# An antibody Fv against a Rhodothermus sigma 54 modulation protein

The starting design was an antibody Fv that sat across the β-strands and adjoining loops of its target, the putative sigma 54 modulation protein/ribosomal protein S30EA from Rhodothermus.

Target sequence: MEIPEIAFEYYSENHELTDALKAKVEQRIQKLAKKHHDITGVSVAIQRVEHTHTPHAYRARVVVYHKPENVVATEVAPTVEESLLRALDSVERQVREQRRKLREQWKRP

Starting design: VH: QVQLVQSGAEVKKPGASVKVSCKAFGYTFNDHRIHWVRQAPGQGLEWVGWIMPKNGVTNYAQKFQGRVTMTRDTSISTAYMELSRLRSDDTAVYYCARPSDHYPALAIWGQGTMVTVSS VL: DIQMTQSPSSVSASVGDRVTIACRASESIGDDLNWYQQRPGKAPQLLIYAASNLESGVPSRFSGSGSGTDFTLTINSLQPEDFATYYCQQDYDIPLTFGGGTKLEIK

All structures and outcomes here were computed, with each edit's effect inferred from a predicted complex rather than measured. Binder residues carry HC (heavy chain) or LC (light chain), and unlabelled residues belong to the target. Numbering is sequential along each chain, not by an antibody scheme.

In CDR-H1, HC Arg33 formed a salt bridge with Glu9 and a hydrogen bond with Tyr65. CDR-H2 covered Ala7, Gly41 and Tyr65 and reached Glu5 and Thr40, while CDR-H3 lay along Tyr11 to Glu13 and met Gln47. LC Asp32 paired with Arg59 and Arg61. Each step edited the best design so far, called the baseline.

## CDR-H2 and the edges of the site

Step 1, HC Met52Phe/LC Asn53Ser/LC Asp93Thr, was predicted to boost binding. HC Phe52 kept the methionine's contacts with Ala7, Gly41 and Tyr65 and added Glu9. A flat ring plausibly suited the strand surface left open by small alanine and glycine. LC 53 in CDR-L2 still only grazed Gln47, and LC 93 in CDR-L3 had no lasting contact before or after. The three edits, whose effects could not be separated, entered the baseline.

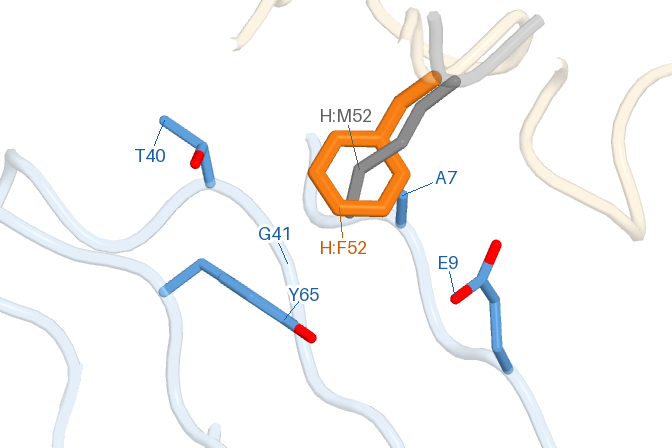
HC Met52Phe beside Ala7, Glu9, Gly41 and Tyr65, with the old side chain gray, the new one orange and target residues blue. The close-ups each come from a single predicted structure, whose polar contacts are dashed; a bond that most other predictions lack is treated as absent in the text.

Step 2, HC Asn55Tyr/HC Tyr103Leu/LC Tyr49Thr, was expected to hurt badly. HC Asn55 had hydrogen-bonded to the backbone of Glu5 and Thr40, HC Tyr103 had rested against Gln47, and the framework residue LC Tyr49 had hydrogen-bonded to Glu13. Such bonds depend on reach, which a bulky tyrosine and a short threonine may have mismatched. The variant could not be placed reliably, so its contacts were unknown, and it was dropped.

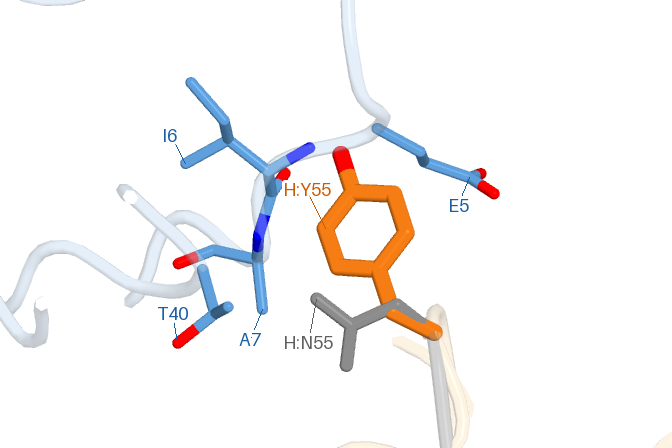
HC Asn55Tyr, laid onto the earlier pose, near Glu5, Ile6, Ala7 and Thr40.

In step 3, HC Asp31Thr/LC Gly30Arg/LC Leu96Phe was expected to help. HC 31 brushed Glu9 as before. Two positions without steady partners came just within reach of the target: LC Arg30 in CDR-L1 at Val72, Ala73 and Thr74, and LC Phe96 in CDR-L3 at Tyr65. The unedited HC His32 also settled against Tyr11. Larger side chains may have extended the interface, though such faint contacts explained little. All three edits were carried forward.

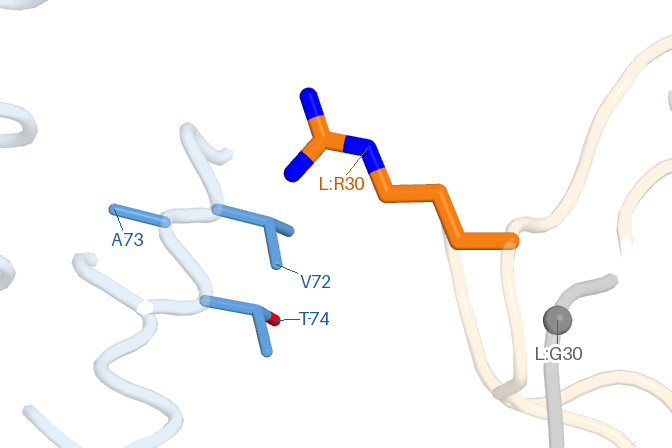
LC Gly30Arg beside Val72, Ala73 and Thr74.

## The strand surface at Glu9, Tyr11 and Tyr65

Step 4, HC Arg33Leu/LC Ala50Tyr/LC Thr93Tyr, was predicted to diminish binding sharply. HC Leu33 still touched Glu9 but lost the salt bridge, the backbone hydrogen bond and the hold on Tyr65. LC Tyr50 leaned on Gln47. LC Thr93 had by now acquired a hydrogen bond to Asn70, which tyrosine exchanged for packing against Asn70 and Val72. The Fv shifted, gaining light-chain contacts with Tyr65 but pulling HC His32 off Tyr11 and HC Phe52 off Glu9 and Gly41. The losses apparently outweighed the gains, and the baseline stood.

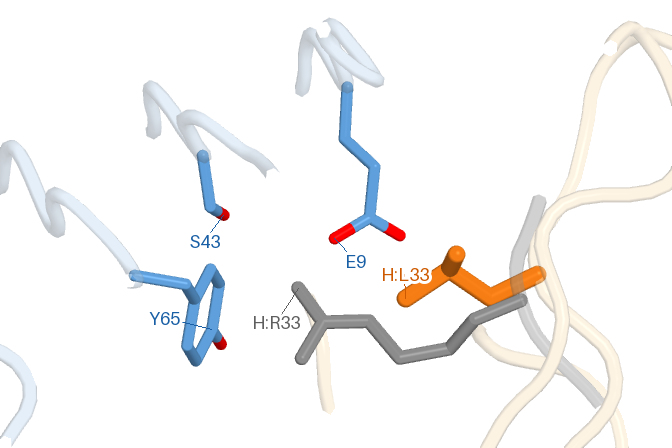
HC Arg33Leu with Glu9, Ser43 and Tyr65.

For step 5, HC Tyr103Glu/HC Pro104Met/LC Ile94Thr, the prediction was much diminished binding. In the baseline's CDR-H3, HC Tyr103 covered Ala45 and Gln47 and HC Pro104 lay against Tyr11, while LC Ile94 in CDR-L3 skimmed Asn70. No dependable structure emerged, but trading a ring for a charge and a rigid proline for a flexible chain could have unsettled CDR-H3.

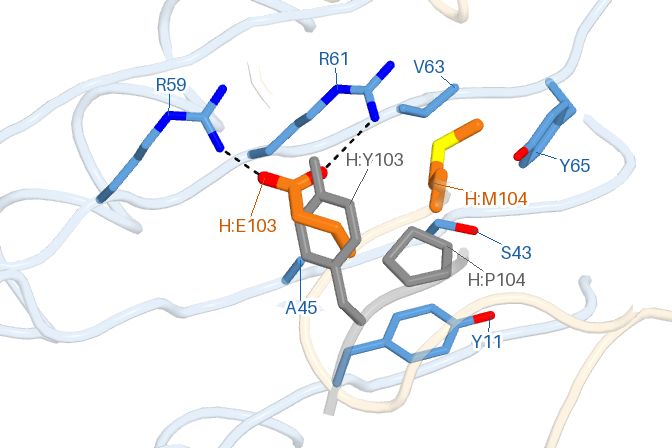
HC Tyr103Glu/HC Pro104Met near Tyr11, Ala45, Arg59 and Arg61.

Step 6 made HC Arg33Leu/HC Phe52Tyr/LC Asp32Tyr/LC Ser53Thr and was expected to hurt greatly. It removed salt bridges from both chains, HC Arg33 to Glu9 and LC Asp32 to Arg61. It also added a hydroxyl to the ring over Gly41 and a branch to LC Ser53, now hydrogen-bonded to Gln47. Lost charge pairing was a plausible cause, although the new arrangement was uncertain.

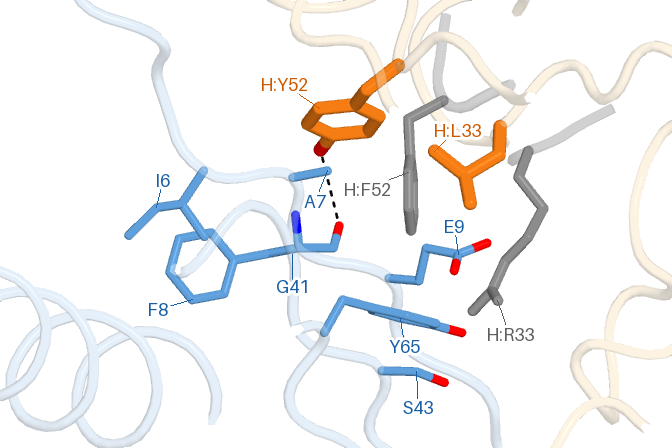
HC Phe52Tyr/HC Arg33Leu among Ala7, Glu9, Gly41 and Tyr65.

HC Arg33Phe/LC Thr93Asn/LC Phe96Leu, step 7, was predicted to diminish binding steeply. Phenylalanine could not reproduce the arginine's side-chain bonds to Glu9 and Tyr65. The light-chain edits altered the hydrogen-bond partner of Asn70 and removed a ring that brushed Tyr65. Without a trustworthy model, the loss could not be assigned to any one of them.

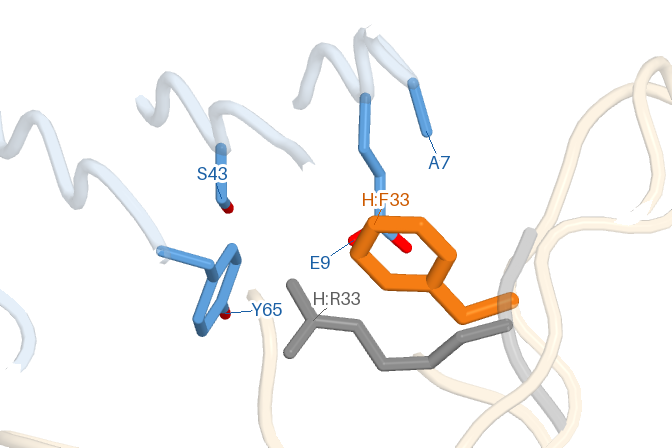
HC Arg33Phe with Ala7, Glu9, Ser43 and Tyr65.

Step 8, HC Arg33Met/HC Pro104Met/LC Thr93Ser, was expected to hurt severely. Methionine offered Glu9 length without charge, and Tyr11 lost its proline neighbour. Serine at least retained a hydroxyl that might reach Asn70, so the heavy-chain edits seemed likelier causes, but the variant's position was unresolved.

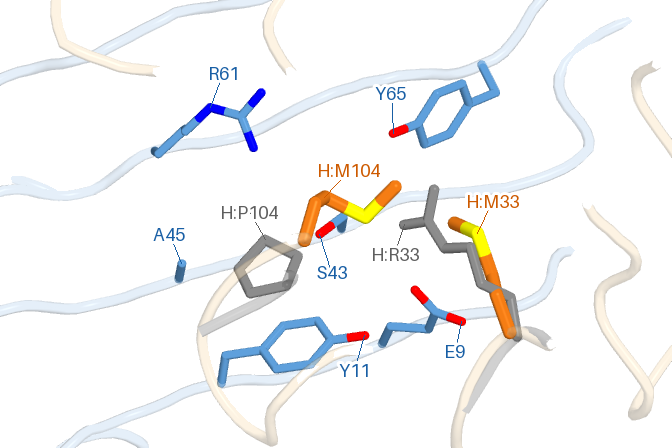
HC Arg33Met/HC Pro104Met, laid onto the earlier pose, near Glu9, Tyr11 and Tyr65.

## CDR-H3 and its neighbours

With HC Pro99Gly/HC Tyr103Arg/HC Pro104Met, step 9 was predicted to diminish binding greatly. Both prolines had lain against Tyr11, and replacing them together may have loosened the loop. Arginine also put a positive charge where tyrosine had covered Ala45 and Gln47, near the target's own Arg59 and Arg61. The model was too uncertain to confirm either idea.

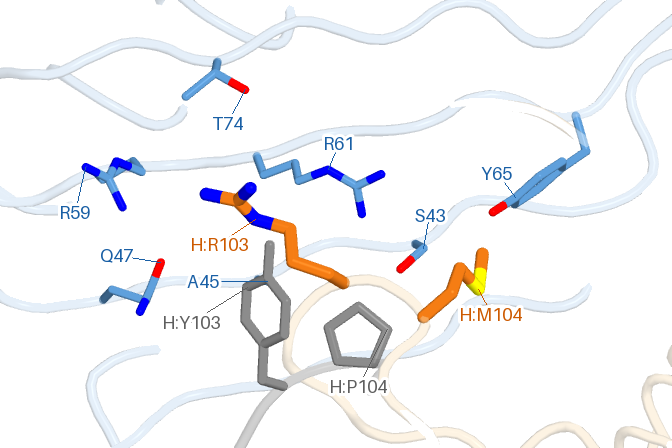
HC Pro104Met/HC Tyr103Arg, laid onto the earlier pose, near Ala45, Gln47, Arg59 and Arg61.

Step 10, HC Trp50Glu/HC His102Phe/HC Tyr103Ile, was expected to hurt markedly. The original rings had met Tyr65, Glu13, and Ala45 with Gln47, respectively. The variant found no settled placement. Glutamate at HC 50 in CDR-H2 may have been costly, since a charge in a packed site must give up surrounding water.

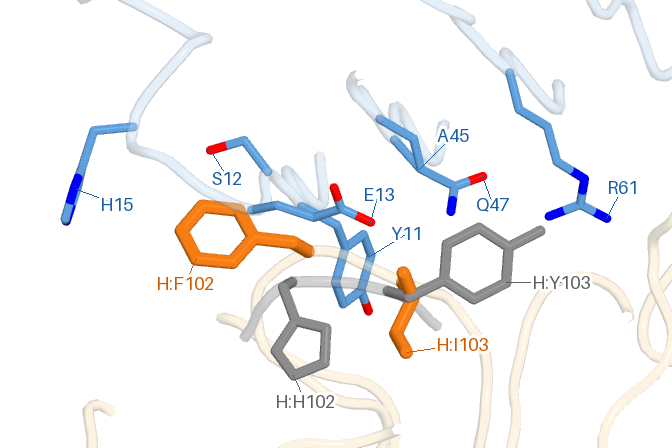
HC His102Phe/HC Tyr103Ile, laid onto the earlier pose, near Tyr11, Glu13, Ala45 and Gln47.

## CDR-H1 and the surrounding polar contacts

In step 11, HC Arg33Phe/LC Thr93Asp/LC Ile94Thr was predicted to diminish binding by a wide margin. Glu9 lost its salt-bridge partner while both edited CDR-L3 residues changed character beside Asn70. LC Asp93 had made no steady contact in the starting design, so its return may have cost the bond to Asn70, though no reliable structure showed this.

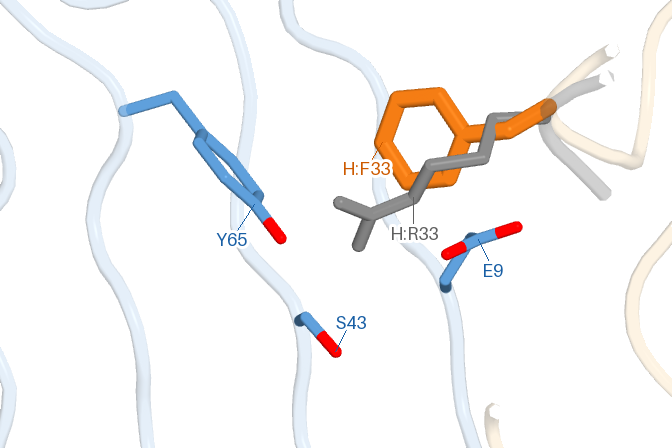
HC Arg33Phe beside Glu9, Ser43 and Tyr65.

Step 12, HC Arg33Trp/HC Asp101Phe/LC Arg30Gly, was expected to hurt heavily. HC Asp101 had only skirted Tyr10, Tyr11 and Ser12, and LC Arg30 had lightly met Val72 to Thr74. Large rings at HC 33 and HC 101 may have crowded the stretch from Glu9 to Ser12, but where they sat remained unclear.

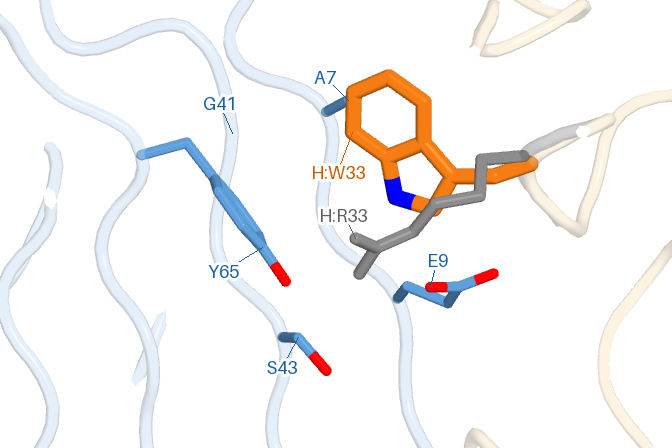
HC Arg33Trp with Ala7, Glu9, Gly41 and Tyr65.

HC His32Tyr/HC Arg33Lys/HC Lys54Trp, in step 13, was predicted to diminish binding strongly. The ring against Tyr11 grew, and the salt bridge from HC Lys54 to Glu5 was removed. Lysine at HC 33 kept the charge but lacked arginine's flat end group, which may have mattered for packing. The variant's own contacts could not be read.

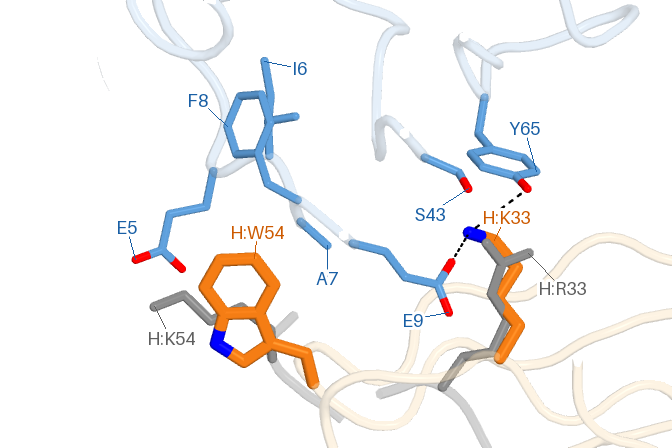
HC Arg33Lys/HC Lys54Trp near Glu5, Ala7, Glu9 and Tyr65.

Step 14, HC Asn55Ala/HC Val57Gln/LC Ala50Ser, was expected to hurt substantially. Alanine had no amide to bond with the backbone of Glu5 and Thr40, and a longer, polar glutamine replaced the valine against Pro4 and Thr40. LC Ala50 had scarcely reached Gln47 and Arg59. A weakened CDR-H2 edge was a reasonable guess in the absence of a firm structure.

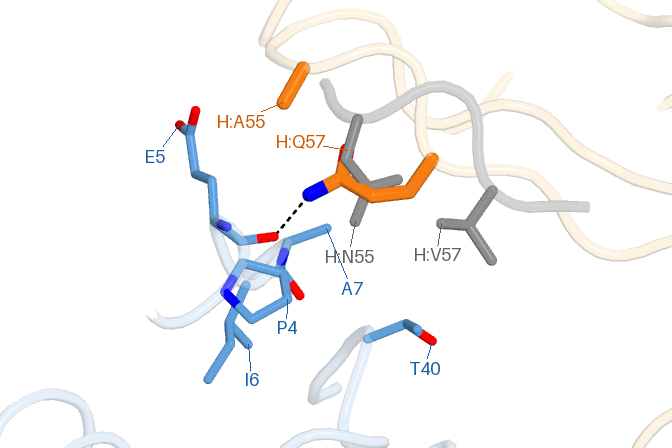
HC Val57Gln/HC Asn55Ala, laid onto the earlier pose, near Pro4, Glu5 and Thr40.

## Both chains around Arg61, Tyr65 and Asn70

For step 15, HC Pro99Ile/LC Asp91Lys/LC Ile94Asn, binding was predicted to diminish sharply. HC Pro99 had touched Tyr11, and LC Ile94 had grazed Asn70. LC Asp91 had bonded to Arg61 through its backbone, which lysine could in principle also do, but the reversed charge may have repelled the arginine. The complex was too poorly defined to tell.

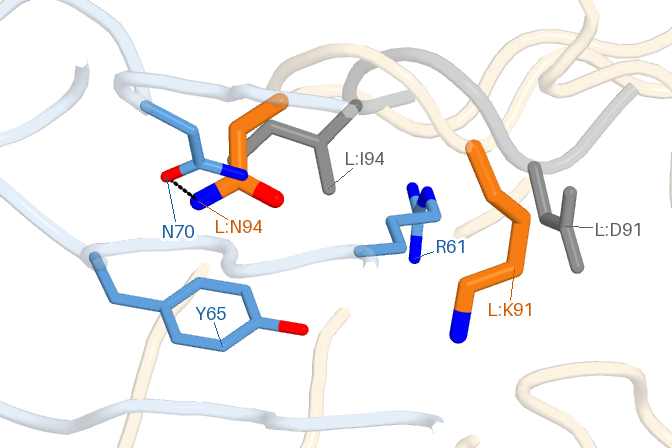
LC Ile94Asn/LC Asp91Lys with Arg61, Tyr65 and Asn70.

Step 16, HC Arg33Lys/HC Tyr103Arg/LC Ser53Ile/LC Ile94Ala, was expected to hurt a great deal. Gln47 stood to lose both its tyrosine cover and its hydrogen bond from LC Ser53, while the side chains facing Glu9 and Asn70 were shortened. These changes may have compounded, but no clear binding mode emerged.

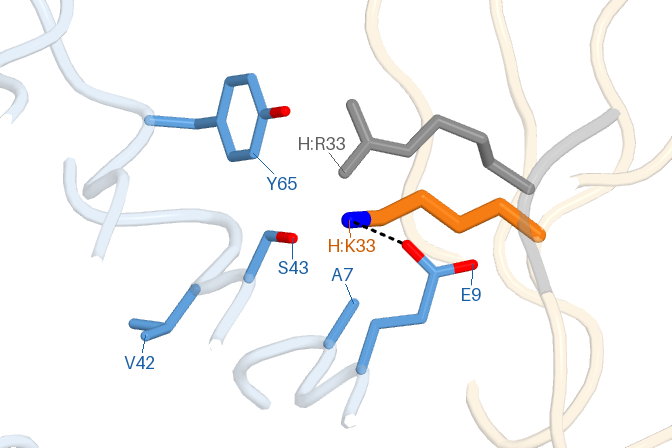
HC Arg33Lys among Ala7, Glu9, Val42 and Tyr65.

In step 17, HC Phe52Tyr/LC Tyr49Phe/LC Thr93Asn was predicted to diminish binding greatly. One hydroxyl was added to the ring over Ala7 and Gly41, another that bonded to Glu13 was removed, and Asn70's partner became an amide. The variant lacked a credible placement, and the old contacts did not explain why such conservative edits cost so much. The baseline remained that of step 3.

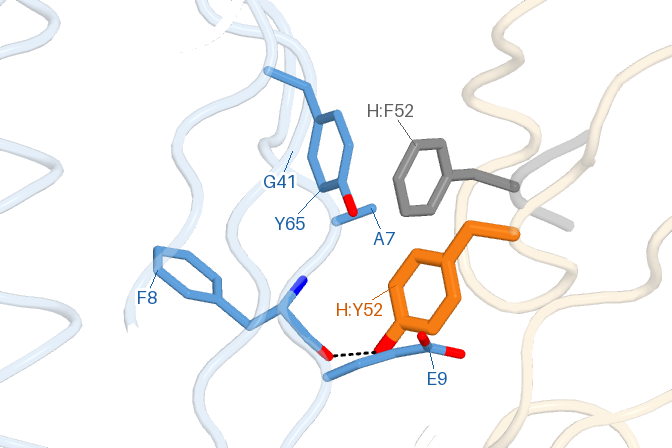
HC Phe52Tyr beside Ala7, Glu9, Gly41 and Tyr65.

Step 18, HC Arg33Phe/HC Trp50Leu/HC Pro99Gly/LC Ile94Thr, was predicted to boost binding. HC Phe33 gave up the salt bridge and the hydrogen bond to Tyr65, but kept its backbone bond to Glu9 and spread across Ala7, Phe8, Glu9, Val42 and Tyr65. HC Leu50 still met Tyr65, HC Gly99 only brushed Tyr11, and the backbone of LC Thr94 bonded to Asn70.

Elsewhere, HC Tyr103 gained a hydrogen bond to Arg59, LC Asp91 gained a salt bridge to Arg61, and HC Phe52 exchanged Glu9 for Thr40. LC Tyr49 lost its bond to Glu13, and LC Asp32 lost its packing against Arg61 while keeping the salt bridge.

Three of these edits had appeared in combinations that fared far worse, and only HC Trp50Leu was new. The smaller leucine may have made room for HC Phe33 beside Tyr65, but no variant isolated that effect. All four edits were kept.

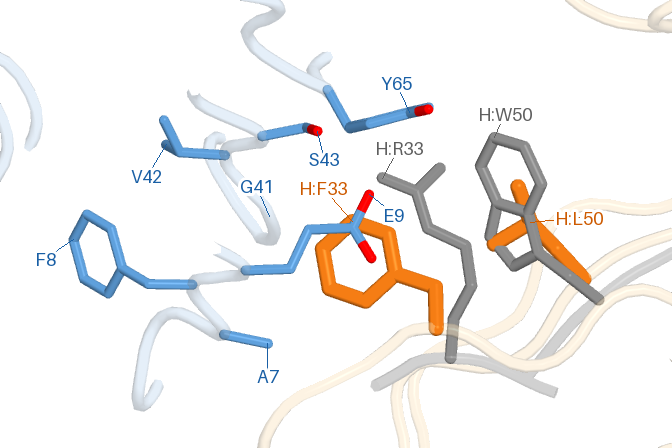
HC Arg33Phe/HC Trp50Leu with Ala7, Phe8, Glu9, Val42 and Tyr65.

## The whole interface

The step 18 design was the best overall, with a confidently modelled interface and much better predicted binding than the start. It combined the edits of steps 1, 3 and 18.

Final design: VH: QVQLVQSGAEVKKPGASVKVSCKAFGYTFNTHFIHWVRQAPGQGLEWVGLIFPKNGVTNYAQKFQGRVTMTRDTSISTAYMELSRLRSDDTAVYYCARGSDHYPALAIWGQGTMVTVSS VL: DIQMTQSPSSVSASVGDRVTIACRASESIRDDLNWYQQRPGKAPQLLIYAASSLESGVPSRFSGSGSGTDFTLTINSLQPEDFATYYCQQDYTTPFTFGGGTKLEIK

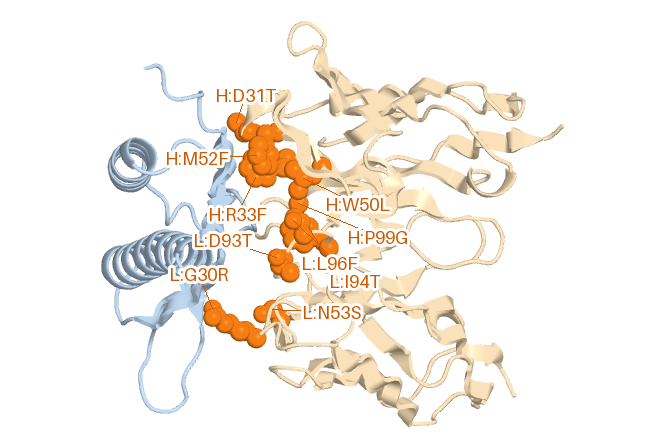
The whole final complex, with the target pale blue, the binder pale orange and side chains that differ from the start as orange spheres.

The predictions favored hydrophobic cover for the strand surface around Ala7, Gly41, Val42 and Tyr65, supplied by phenylalanines at HC 33, HC 52 and LC 96 with leucine at HC 50. While HC 50 was tryptophan, every combination replacing HC Arg33 fared far worse, so those positions are best considered together. Nearby, the favored side chains were rings: HC His32 and HC Pro104 against Tyr11, and HC Tyr103 over Ala45 and Gln47.

Around that centre, the predictions favored matched polar partners. These were a positive HC Lys54 for Glu5, an amide at HC 55 for the target's backbone, acidic LC Asp32 and LC Asp91 for Arg61, and small hydroxyl-bearing residues at LC 53 for Gln47 and LC 93 for Asn70.

They disfavored combinations that removed HC Tyr103 or HC Pro104, put tyrosine at HC 52, brought positive charge toward Arg59 and Arg61, or stripped the polar edge of CDR-H2. Because every step changed several residues, each preference held for a set of edits, and an edit disfavored in one set could still belong in another.